# Replacements in a minibinder against a PTS EIIA type-4 domain

The target is a PTS EIIA type-4 domain-containing protein from Lactobacillales.

Target sequence: MDRTIIVLCHGFWGQSLVNDFQEFFGSSCEIKVFPLGKDTSKEKYEKDVLSYAKNKPQSILVCDLFGSTTFQVALKIALDSKIPAFMNLSLGLLMSIADILEEEKSFEESIDTLELNESLCRNNIVRLYHEFKNGGDTNGRIDTNKN

Starting binder, the first baseline: SEEEEARLRRAIFEKLGRMQYGDDDEAVERAVQQSEERDAASDSGAFYRDQSAEELQEFLDKL

Computed backbone of the complex, before any changes:
């Protein structure tokens, strides 16, 4: 099983979360945490994450916080390298992603499942971005009518 | 300059607010204000304060 979850997180709490997740639930996915430290260069952080991701062709990005530096890095790598990315790291998000990645399916099929999962749609960075770009100039777009 | 960087950061926060809240102007403005306050109060690289105008412009262009 060569599937990897790459976690981008401010400080060290993400590593603690992942350690406990693995201890209590025993995921077969590799989970690699890149902590963003107080003095970490964004440029170096981005290069380190990208370098690691290039060696993991079946990987998914997860960042801790929408709109933060980890989100910025996750979005750029996801778009440039066509890697799926999710935001708002939590135990529940990790569990949902890991469960899907552990299914006996090709990675491409697992990604399709992740993209269609209703509980994950609000966490899906690339989907959120594309919906924003398609509706960013909303004058001529009628996508939903909640009223 | 610091003024240019502040302008670029606010522009980024506005786009992120729209990404998250769509047409809800009040939610977007609240999100922008909270982002600016949090960024200004932080003495870390957690947000965009430490990025150069070039880096900020590059990200804004991608949004």
């Amino acid at each position: 099983m060569d599937r990897t979850i790459i976690v981008l997180c401010h400080g060290f709490w993400g590593q603690s979360l992942v350690n406990d997740f693995q201890e209590f639930f025993g995921s077969s996915c590799e989970i690699k945490v890149f902590p963003l430290g107080k003095d970490t260069s964004k440029e170096k952080y981005e290069k380190d994450v990208l370098s690691y991701a290039k060696n993991k062709p079946q990987s998914i990005l997860v960042c801790d916080l929408f709109g933060s530096t980890t989100f910025q890095v996750a979005l750029k790598i996801a778009l440039d390298s066509k890697i799926p990315a999710f935001m708002n790291l939590s135990l529940g998000l990790l569990m949902s992603i890991a469960d899907i990645l552990e299914e006996e399916k090709s990675f491409e099929e697992s990604i399709d499942t992740l993209e269609l999962n209703e509980s994950l749609c609000r966490n899906n960075i690339v989907r959120l971005y594309h919906e924003f770009k398609n509706g960013g100039d909303t004058n001529g777009r009628i996508d939903t009518n909640k009223n | 300059s610091e003024e240019e960087e502040a302008r670029l950061r606010r522009a980024i926060f506005e786009k992120l607010g729209r990404m998250q809240y769509g047409d809800d102007d009040e939610a977007v403005e609240r999100a922008v204000q909270q982002s600016e306050e949090r960024d200004a109060a932080s003495d870390s690289g957690a947000f965009y304060r430490d990025q150069s105008a070039e880096e900020l412009q590059e990200f804004l262009d991608k949004l």

The structures and binding effects described here, however plausible, are computed and have not been measured.

1. Q: In the binder's long loop, D43 grazes target K38, while F47 packs on target L65, G67 and S68 and hydrogen-bonds through its backbone to T69. The last residue, L63, makes a backbone hydrogen bond to target K133. How is D43W+F47N+L63D expected to bind relative to the baseline?

A: Likely much more weakly, so the baseline stays. No reliable pose emerges. Losing the F47 ring may cost packing, but the three replacements cannot be judged separately.

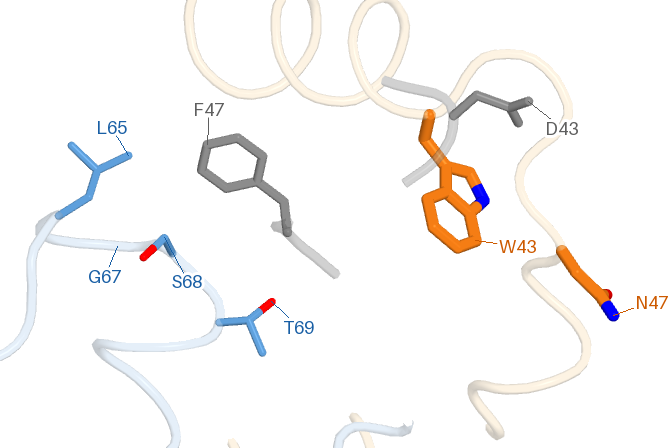
D43W and F47N overlaid on the earlier pose near target L65, G67, S68 and T69, with old side chains gray, new ones orange and target residues blue. In every panel, a dashed line is a polar contact in that particular model; the text follows the consensus of the predictions, so the two can differ.

2. Q: Binder L16, in helix 1, packs on target F66, G67 and F71. Is L16E predicted to bind tighter, looser or the same?

A: Looser, and it is dropped. E16 keeps only F66, and the binder's loop loses hydrogen bonds to target H10 and G67 and packing on K42. A carboxylate probably suits this aromatic patch poorly, since it must shed water without gaining a charged partner.

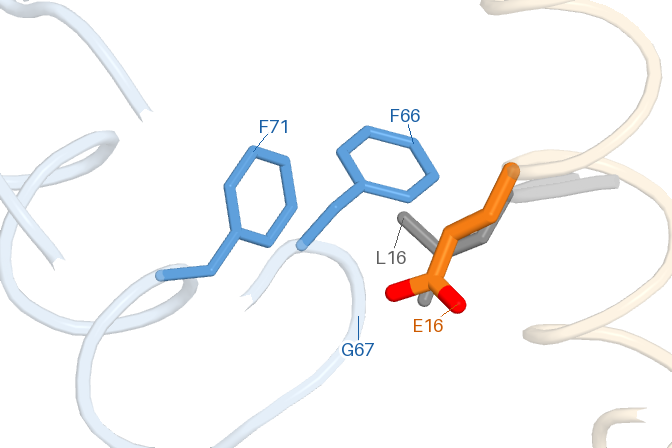
L16E beside target F66, G67 and F71.

3. Q: Binder M19, also in helix 1, lies against target F66, L128, Y129 and F132. Is M19F expected to enhance or reduce affinity?

A: It is expected to reduce it, so M19 stays. The complex cannot be modelled with confidence. Both residues are hydrophobic, but flexible methionine may fit among these side chains better than a rigid ring.

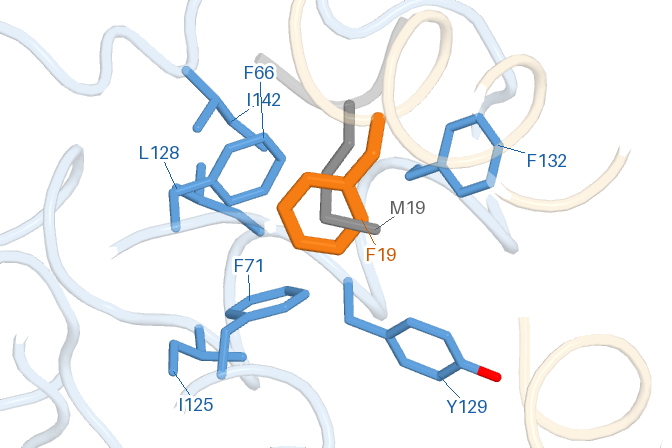
M19F with target residues including F66, L128, Y129 and F132.

4. Q: Binder M19 sits in that hydrophobic cluster. Loop residue Q51 packs on target K42 and hydrogen-bonds to Q72, and E55 in helix 3 brushes K42. What does M19A+Q51Y+E55F do to predicted affinity?

A: Predicted affinity falls sharply, and the baseline holds. There is no trustworthy pose. Alanine may leave the cluster underfilled and tyrosine may not reproduce the glutamine's hydrogen bond, but neither is tested alone.

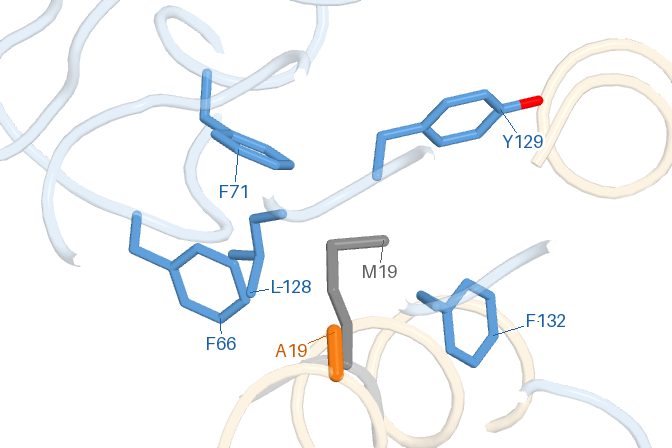
M19A overlaid on the earlier pose near target F66, F71, L128, Y129 and F132.

5. Q: Binder S35, in helix 2, has no lasting contact with the target. Would you call S35F a predicted gain or loss for binding?

A: A predicted gain, and it becomes the baseline. F35 packs on target F66 and G67, although binder Y48 loses its hydrogen bond to the target's S68 backbone. The ring likely covers nonpolar surface that serine could not reach.

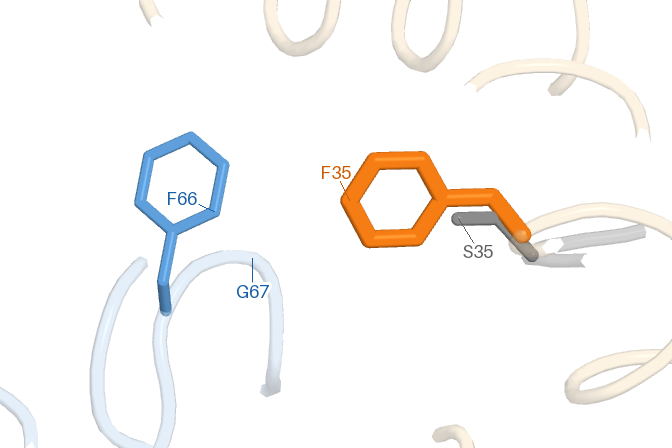
S35F beside target F66 and G67.

6. Q: Binder E5 in helix 1 and E36 in helix 2 make no steady target contact. Loop residue F47 packs on target S68, its backbone bonded to T69. What is the expected outcome of E5L+E36L+F47G?

A: Binding is likely much impaired, and nothing is kept. None of the new residues holds the target, and the pose shifts. Binder L16 gains target Q72 and binder M19 gains Y129, but the loop loses hydrogen bonds to G67 and Q72, and binder E55 nears the like-charged target E43. The contacts do not show which replacement causes the shift.

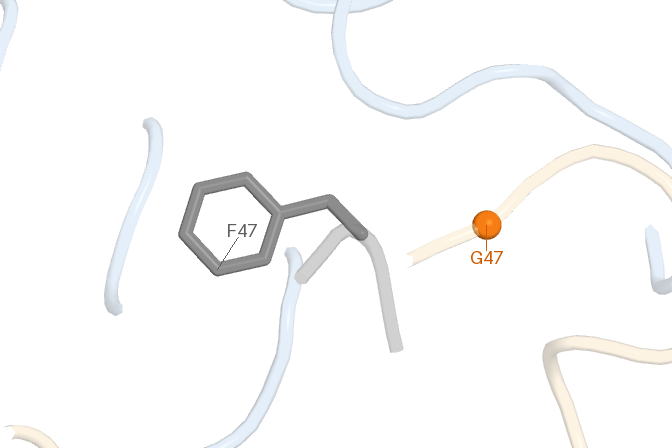
F47G with the old binder overlaid on the new pose and no target residue near enough to draw.

7. Q: Binder loop residue Y48 packs on target G67 and Q72 and hydrogen-bonds to the G67 backbone. Binder E55 skims target K42, and the binder's L63 backbone bonds to K133. Is Y48T+E55V+L63H modelled as tighter, looser or the same?

A: Far looser, leaving the baseline unchanged. No dependable pose is found. Threonine keeps a hydroxyl but lacks tyrosine's reach and flat face, which is one possible cause.

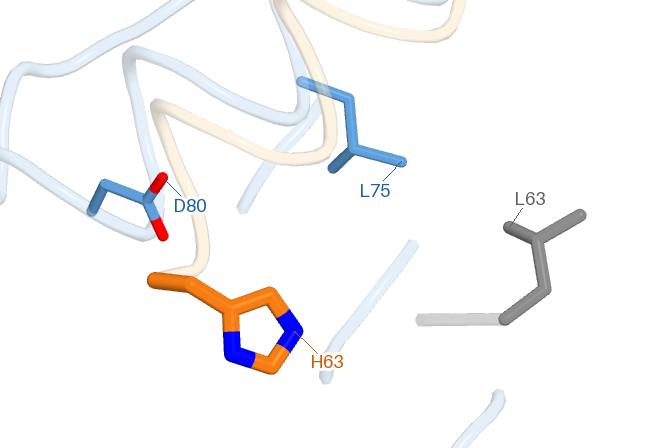
L63H overlaid on the earlier pose near target L75 and D80.

8. Q: Binder F35 rests on target F66 and G67. In the loop, F47 meets target S68 and T69, and Q51 meets K42 and Q72. Should F35W+F47W+Q51M be expected to enhance or reduce affinity?

A: A large reduction is expected, and the variant is set aside. Its placement is uncertain. The tryptophans may be too bulky, and methionine lacks glutamine's hydrogen-bonding amide.

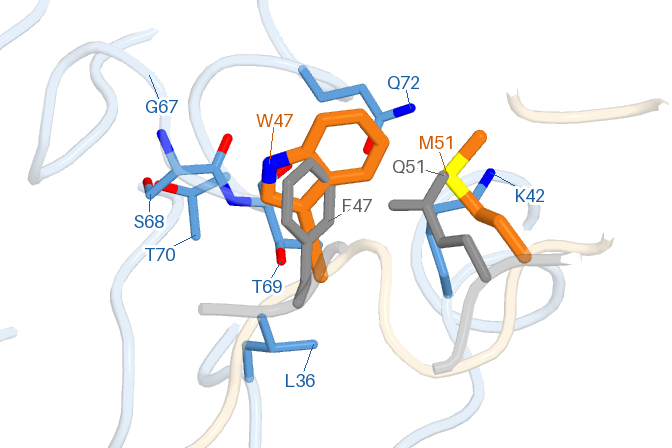
F47W and Q51M overlaid on the earlier pose near target K42, G67, S68, T69 and Q72.

9. Q: Binder L16 packs on target F66, G67 and F71, binder F47 meets S68 and T69, and F59 in helix 3 packs on Q72 and L75. How does L16S+F47Y+F59L affect computed affinity?

A: Computed affinity drops steeply, so the baseline stands. No convincing pose results. Serine, like glutamate earlier, takes a hydrophobic side chain from position 16, though the other replacements may also contribute.

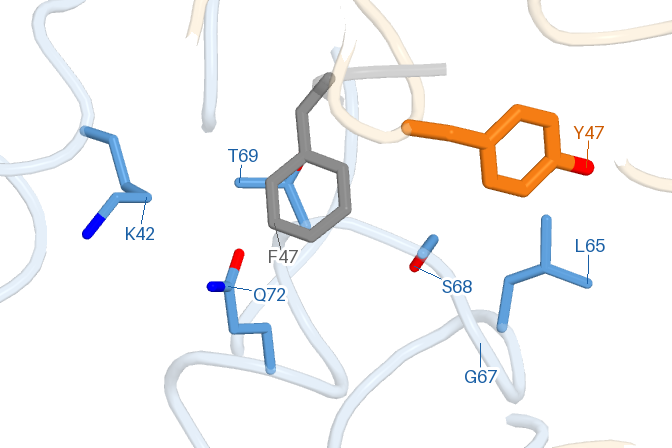
F47Y overlaid on the earlier pose near target L65, G67, S68, T69 and Q72.

10. Q: Binder M19 packs on target F66, L128 and F132, and binder D43 now forms a salt bridge with K38. In helix 3, K62 packs on target K76, pairs with D80 and bonds through its backbone to Y129. Does M19Y+D43Q+K62Y seem a gain or a loss in prediction?

A: Seemingly a loss of predicted binding, and it is not kept. Y19 adds target Y129, Y62 adds L79 and hydrogen-bonds to D80, and binder F59 gains F71. However, Q43 only grazes target K38, and the salt bridges are gone. That loss, or a poorly fitting ring at position 19, may outweigh the extra packing.

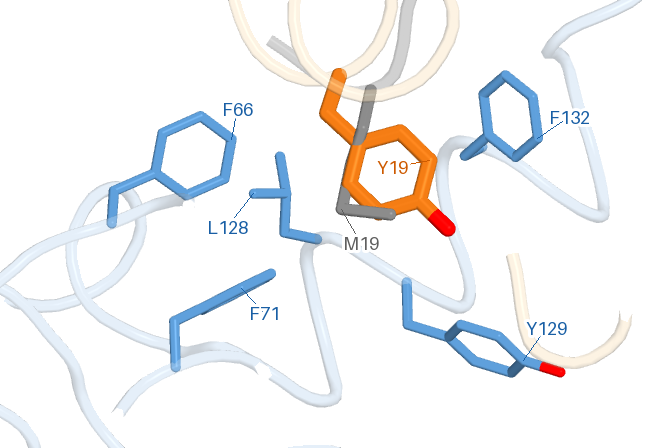
M19Y among target F66, F71, L128, Y129 and F132.

11. Q: In the binder's loop, F47 meets target S68 and T69, while S52 has no steady partner. Binder K62 contacts target K76, D80 and Y129. How is F47G+S52T+K62E expected to compare with the baseline?

A: Binding is likely improved, and all three replacements carry forward. G47 only brushes target T69, and T52 stays out of contact. E62 loses the salt bridge but packs on target L79 and keeps the backbone bond to Y129. Binder A46 gains target L36 and binder Y48 gains S68, although binder E55 approaches target E43. The loop may settle better, or glutamate may suit the nearby target K76. Since F47G also appeared in trial 6, its effect may depend on its companions.

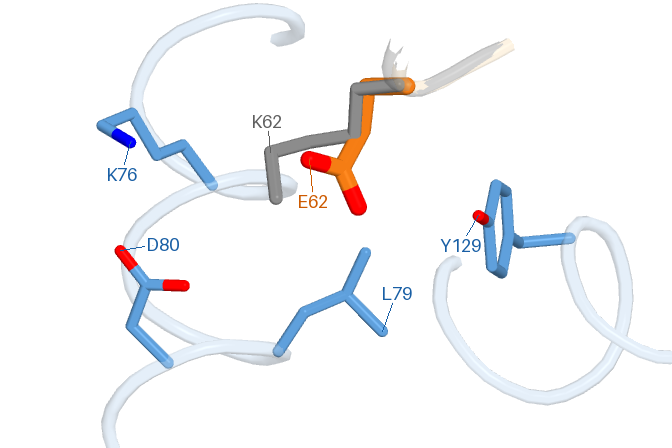
K62E near target K76, L79, D80 and Y129.

12. Q: Binder R18 in helix 1 lightly touches target F132, and R38 in helix 2 skims L65 and F66. Binder Q51 packs on target K42 and hydrogen-bonds to Q72. Is predicted binding for R18A+R38H+Q51M tighter, looser or the same?

A: Much looser, and the baseline remains. A18 packs on target F132, H38 loses contact, and M51 merely grazes K42 and Q72. The pose moves: binder M19 gains target Y129, but binder L16 loses G67 and binder A46 loses L36 and its T69 bond. Removing the Q51 amide plausibly helps unseat the loop.

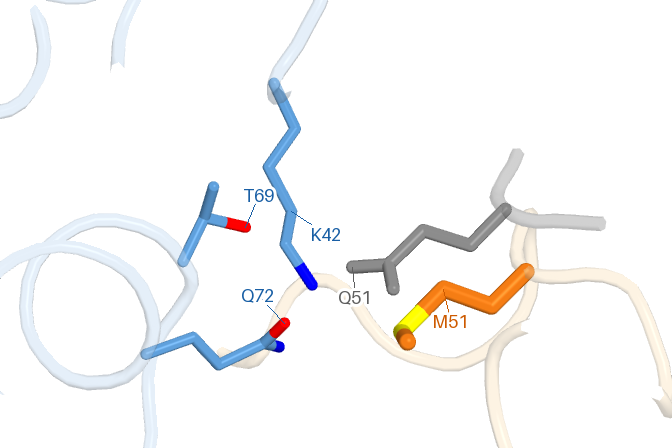
Q51M near target K42, T69 and Q72.

13. Q: Binder E5, early in helix 1, has no persistent target contact. Is E5A expected to enhance or reduce affinity?

A: It is expected to do neither, and E5 stays. A5 makes no steady contact either, probably because this position lies outside the interface.

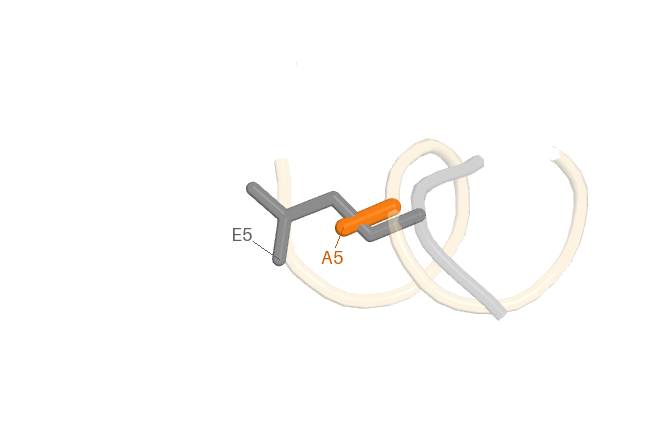
E5A, with no target residue close enough to show.

14. Q: Binder Q51 contacts target K42 and Q72, binder F59 packs on Q72, and the binder's L63 backbone bonds to K133. What is the modelled effect of Q51N+F59V+L63N on affinity?

A: Modelled affinity decreases greatly, and the variant is discarded. It yields no credible pose. Asparagine and valine are shorter than the residues they replace and may fall short of target Q72.

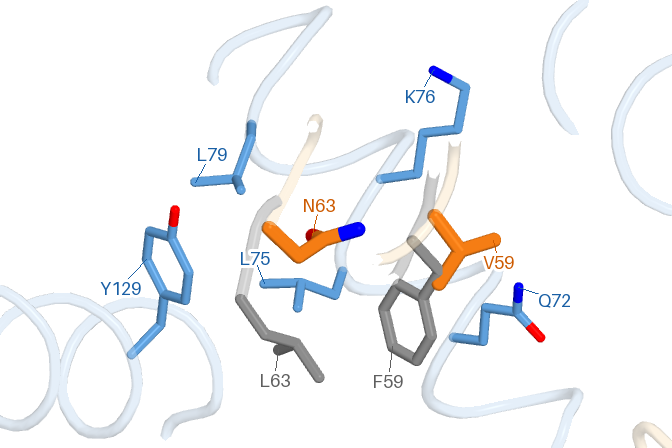
L63N and F59V overlaid on the earlier pose near target Q72, L75, K76, L79 and Y129.

15. Q: Binder E36 in helix 2 has no steady target partner. In the loop, A46 packs on target L36 and bonds through its backbone to T69, which binder G47 barely reaches. Would you predict a gain or a loss from E36L+A46Y+G47L?

A: A predicted gain, giving a new baseline. The pose shifts, and Y46 packs on target L65, G67 and S68, hydrogen-bonds to the F66 backbone and pairs its own backbone with T69. Binder L47 touches only lightly, and binder L36 makes no steady contact. Binder Y48 trades target G67 and S68 for L36 and the G37 backbone, binder S44 bonds to the K38 backbone, and binder F35 loses G67. Tyrosine's ring and hydroxyl plausibly suit this exposed target loop, though A46Y is not tested alone.

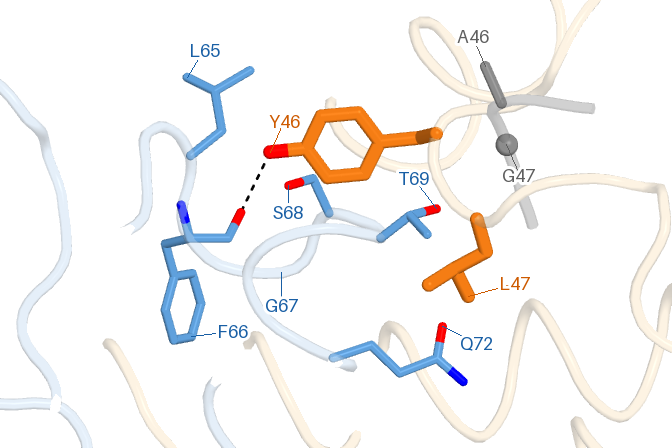
A46Y and G47L near target L65, F66, G67, S68 and T69, with the old binder overlaid on the new pose.

16. Q: Binder Y48 now packs on target L36, G37 and T69, with hydrogen bonds to G37 and T69. Binder D43 brushes target K38, and E58 in helix 3 has no steady contact. What is the expected outcome of D43N+Y48I+E58D?

A: Binding is likely far weaker, so the baseline holds. I48 only skims target G67 and Q72, while N43 and D58 have no steady partners. Binder Y46 loses target F66, G67 and S68, although binder L47 gains S68 and T69 and binder Q51 bonds to T69. The Y48 ring may help brace the whole loop.

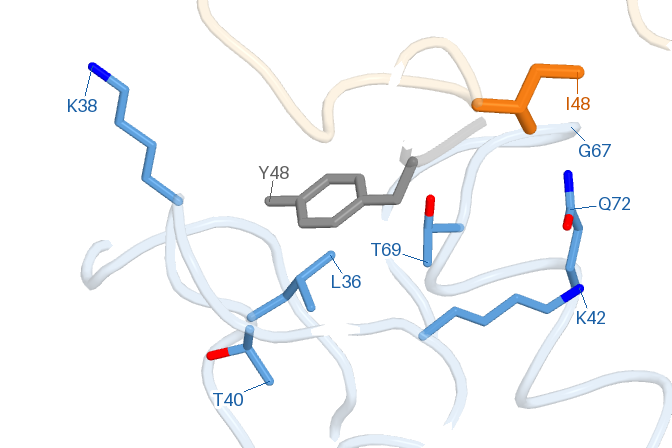
Y48I near target L36, G67, T69 and Q72.

The best design comes from trial 15 and carries S35F+E36L+A46Y+F47L+S52T+K62E. It is predicted to bind far better than the start, with a confidently modelled interface.

Final binder: SEEEEARLRRAIFEKLGRMQYGDDDEAVERAVQQFLERDAASDSGYLYRDQTAEELQEFLDEL

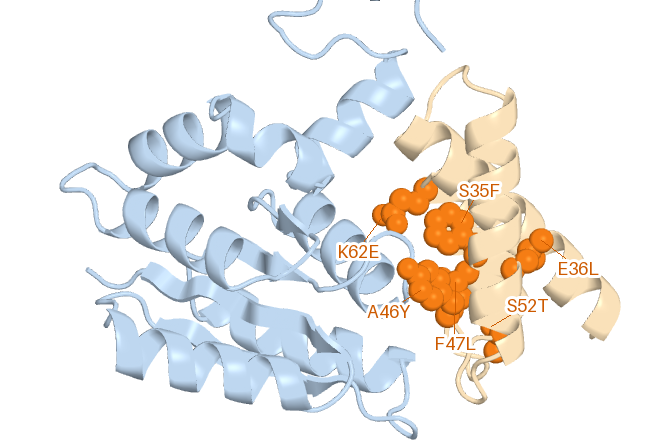
The final complex, with the target pale blue, the binder pale orange and side chains that differ from the start as orange spheres.

Against this target, the predictions favor hydrophobic cover around target F66: leucine at binder position 16, phenylalanine at 35, and flexible methionine at 19, which also reaches target L128 and F132. Single replacements support each of these choices.

With less certainty, because the replacements came in groups, they favor tyrosines at binder 46 and 48, which pack on the target's loops and hydrogen-bond to their backbone. They also favor glutamine at 51 and phenylalanine at 59, both contacting target Q72. Binder E62 and L63 hold target Y129 and K133 through backbone bonds, so their side-chain needs are less clear.

The predictions argue against polar or charged residues at binder 16, rings or alanine at 19, short branched residues at 48, and giving up Q51 or F59.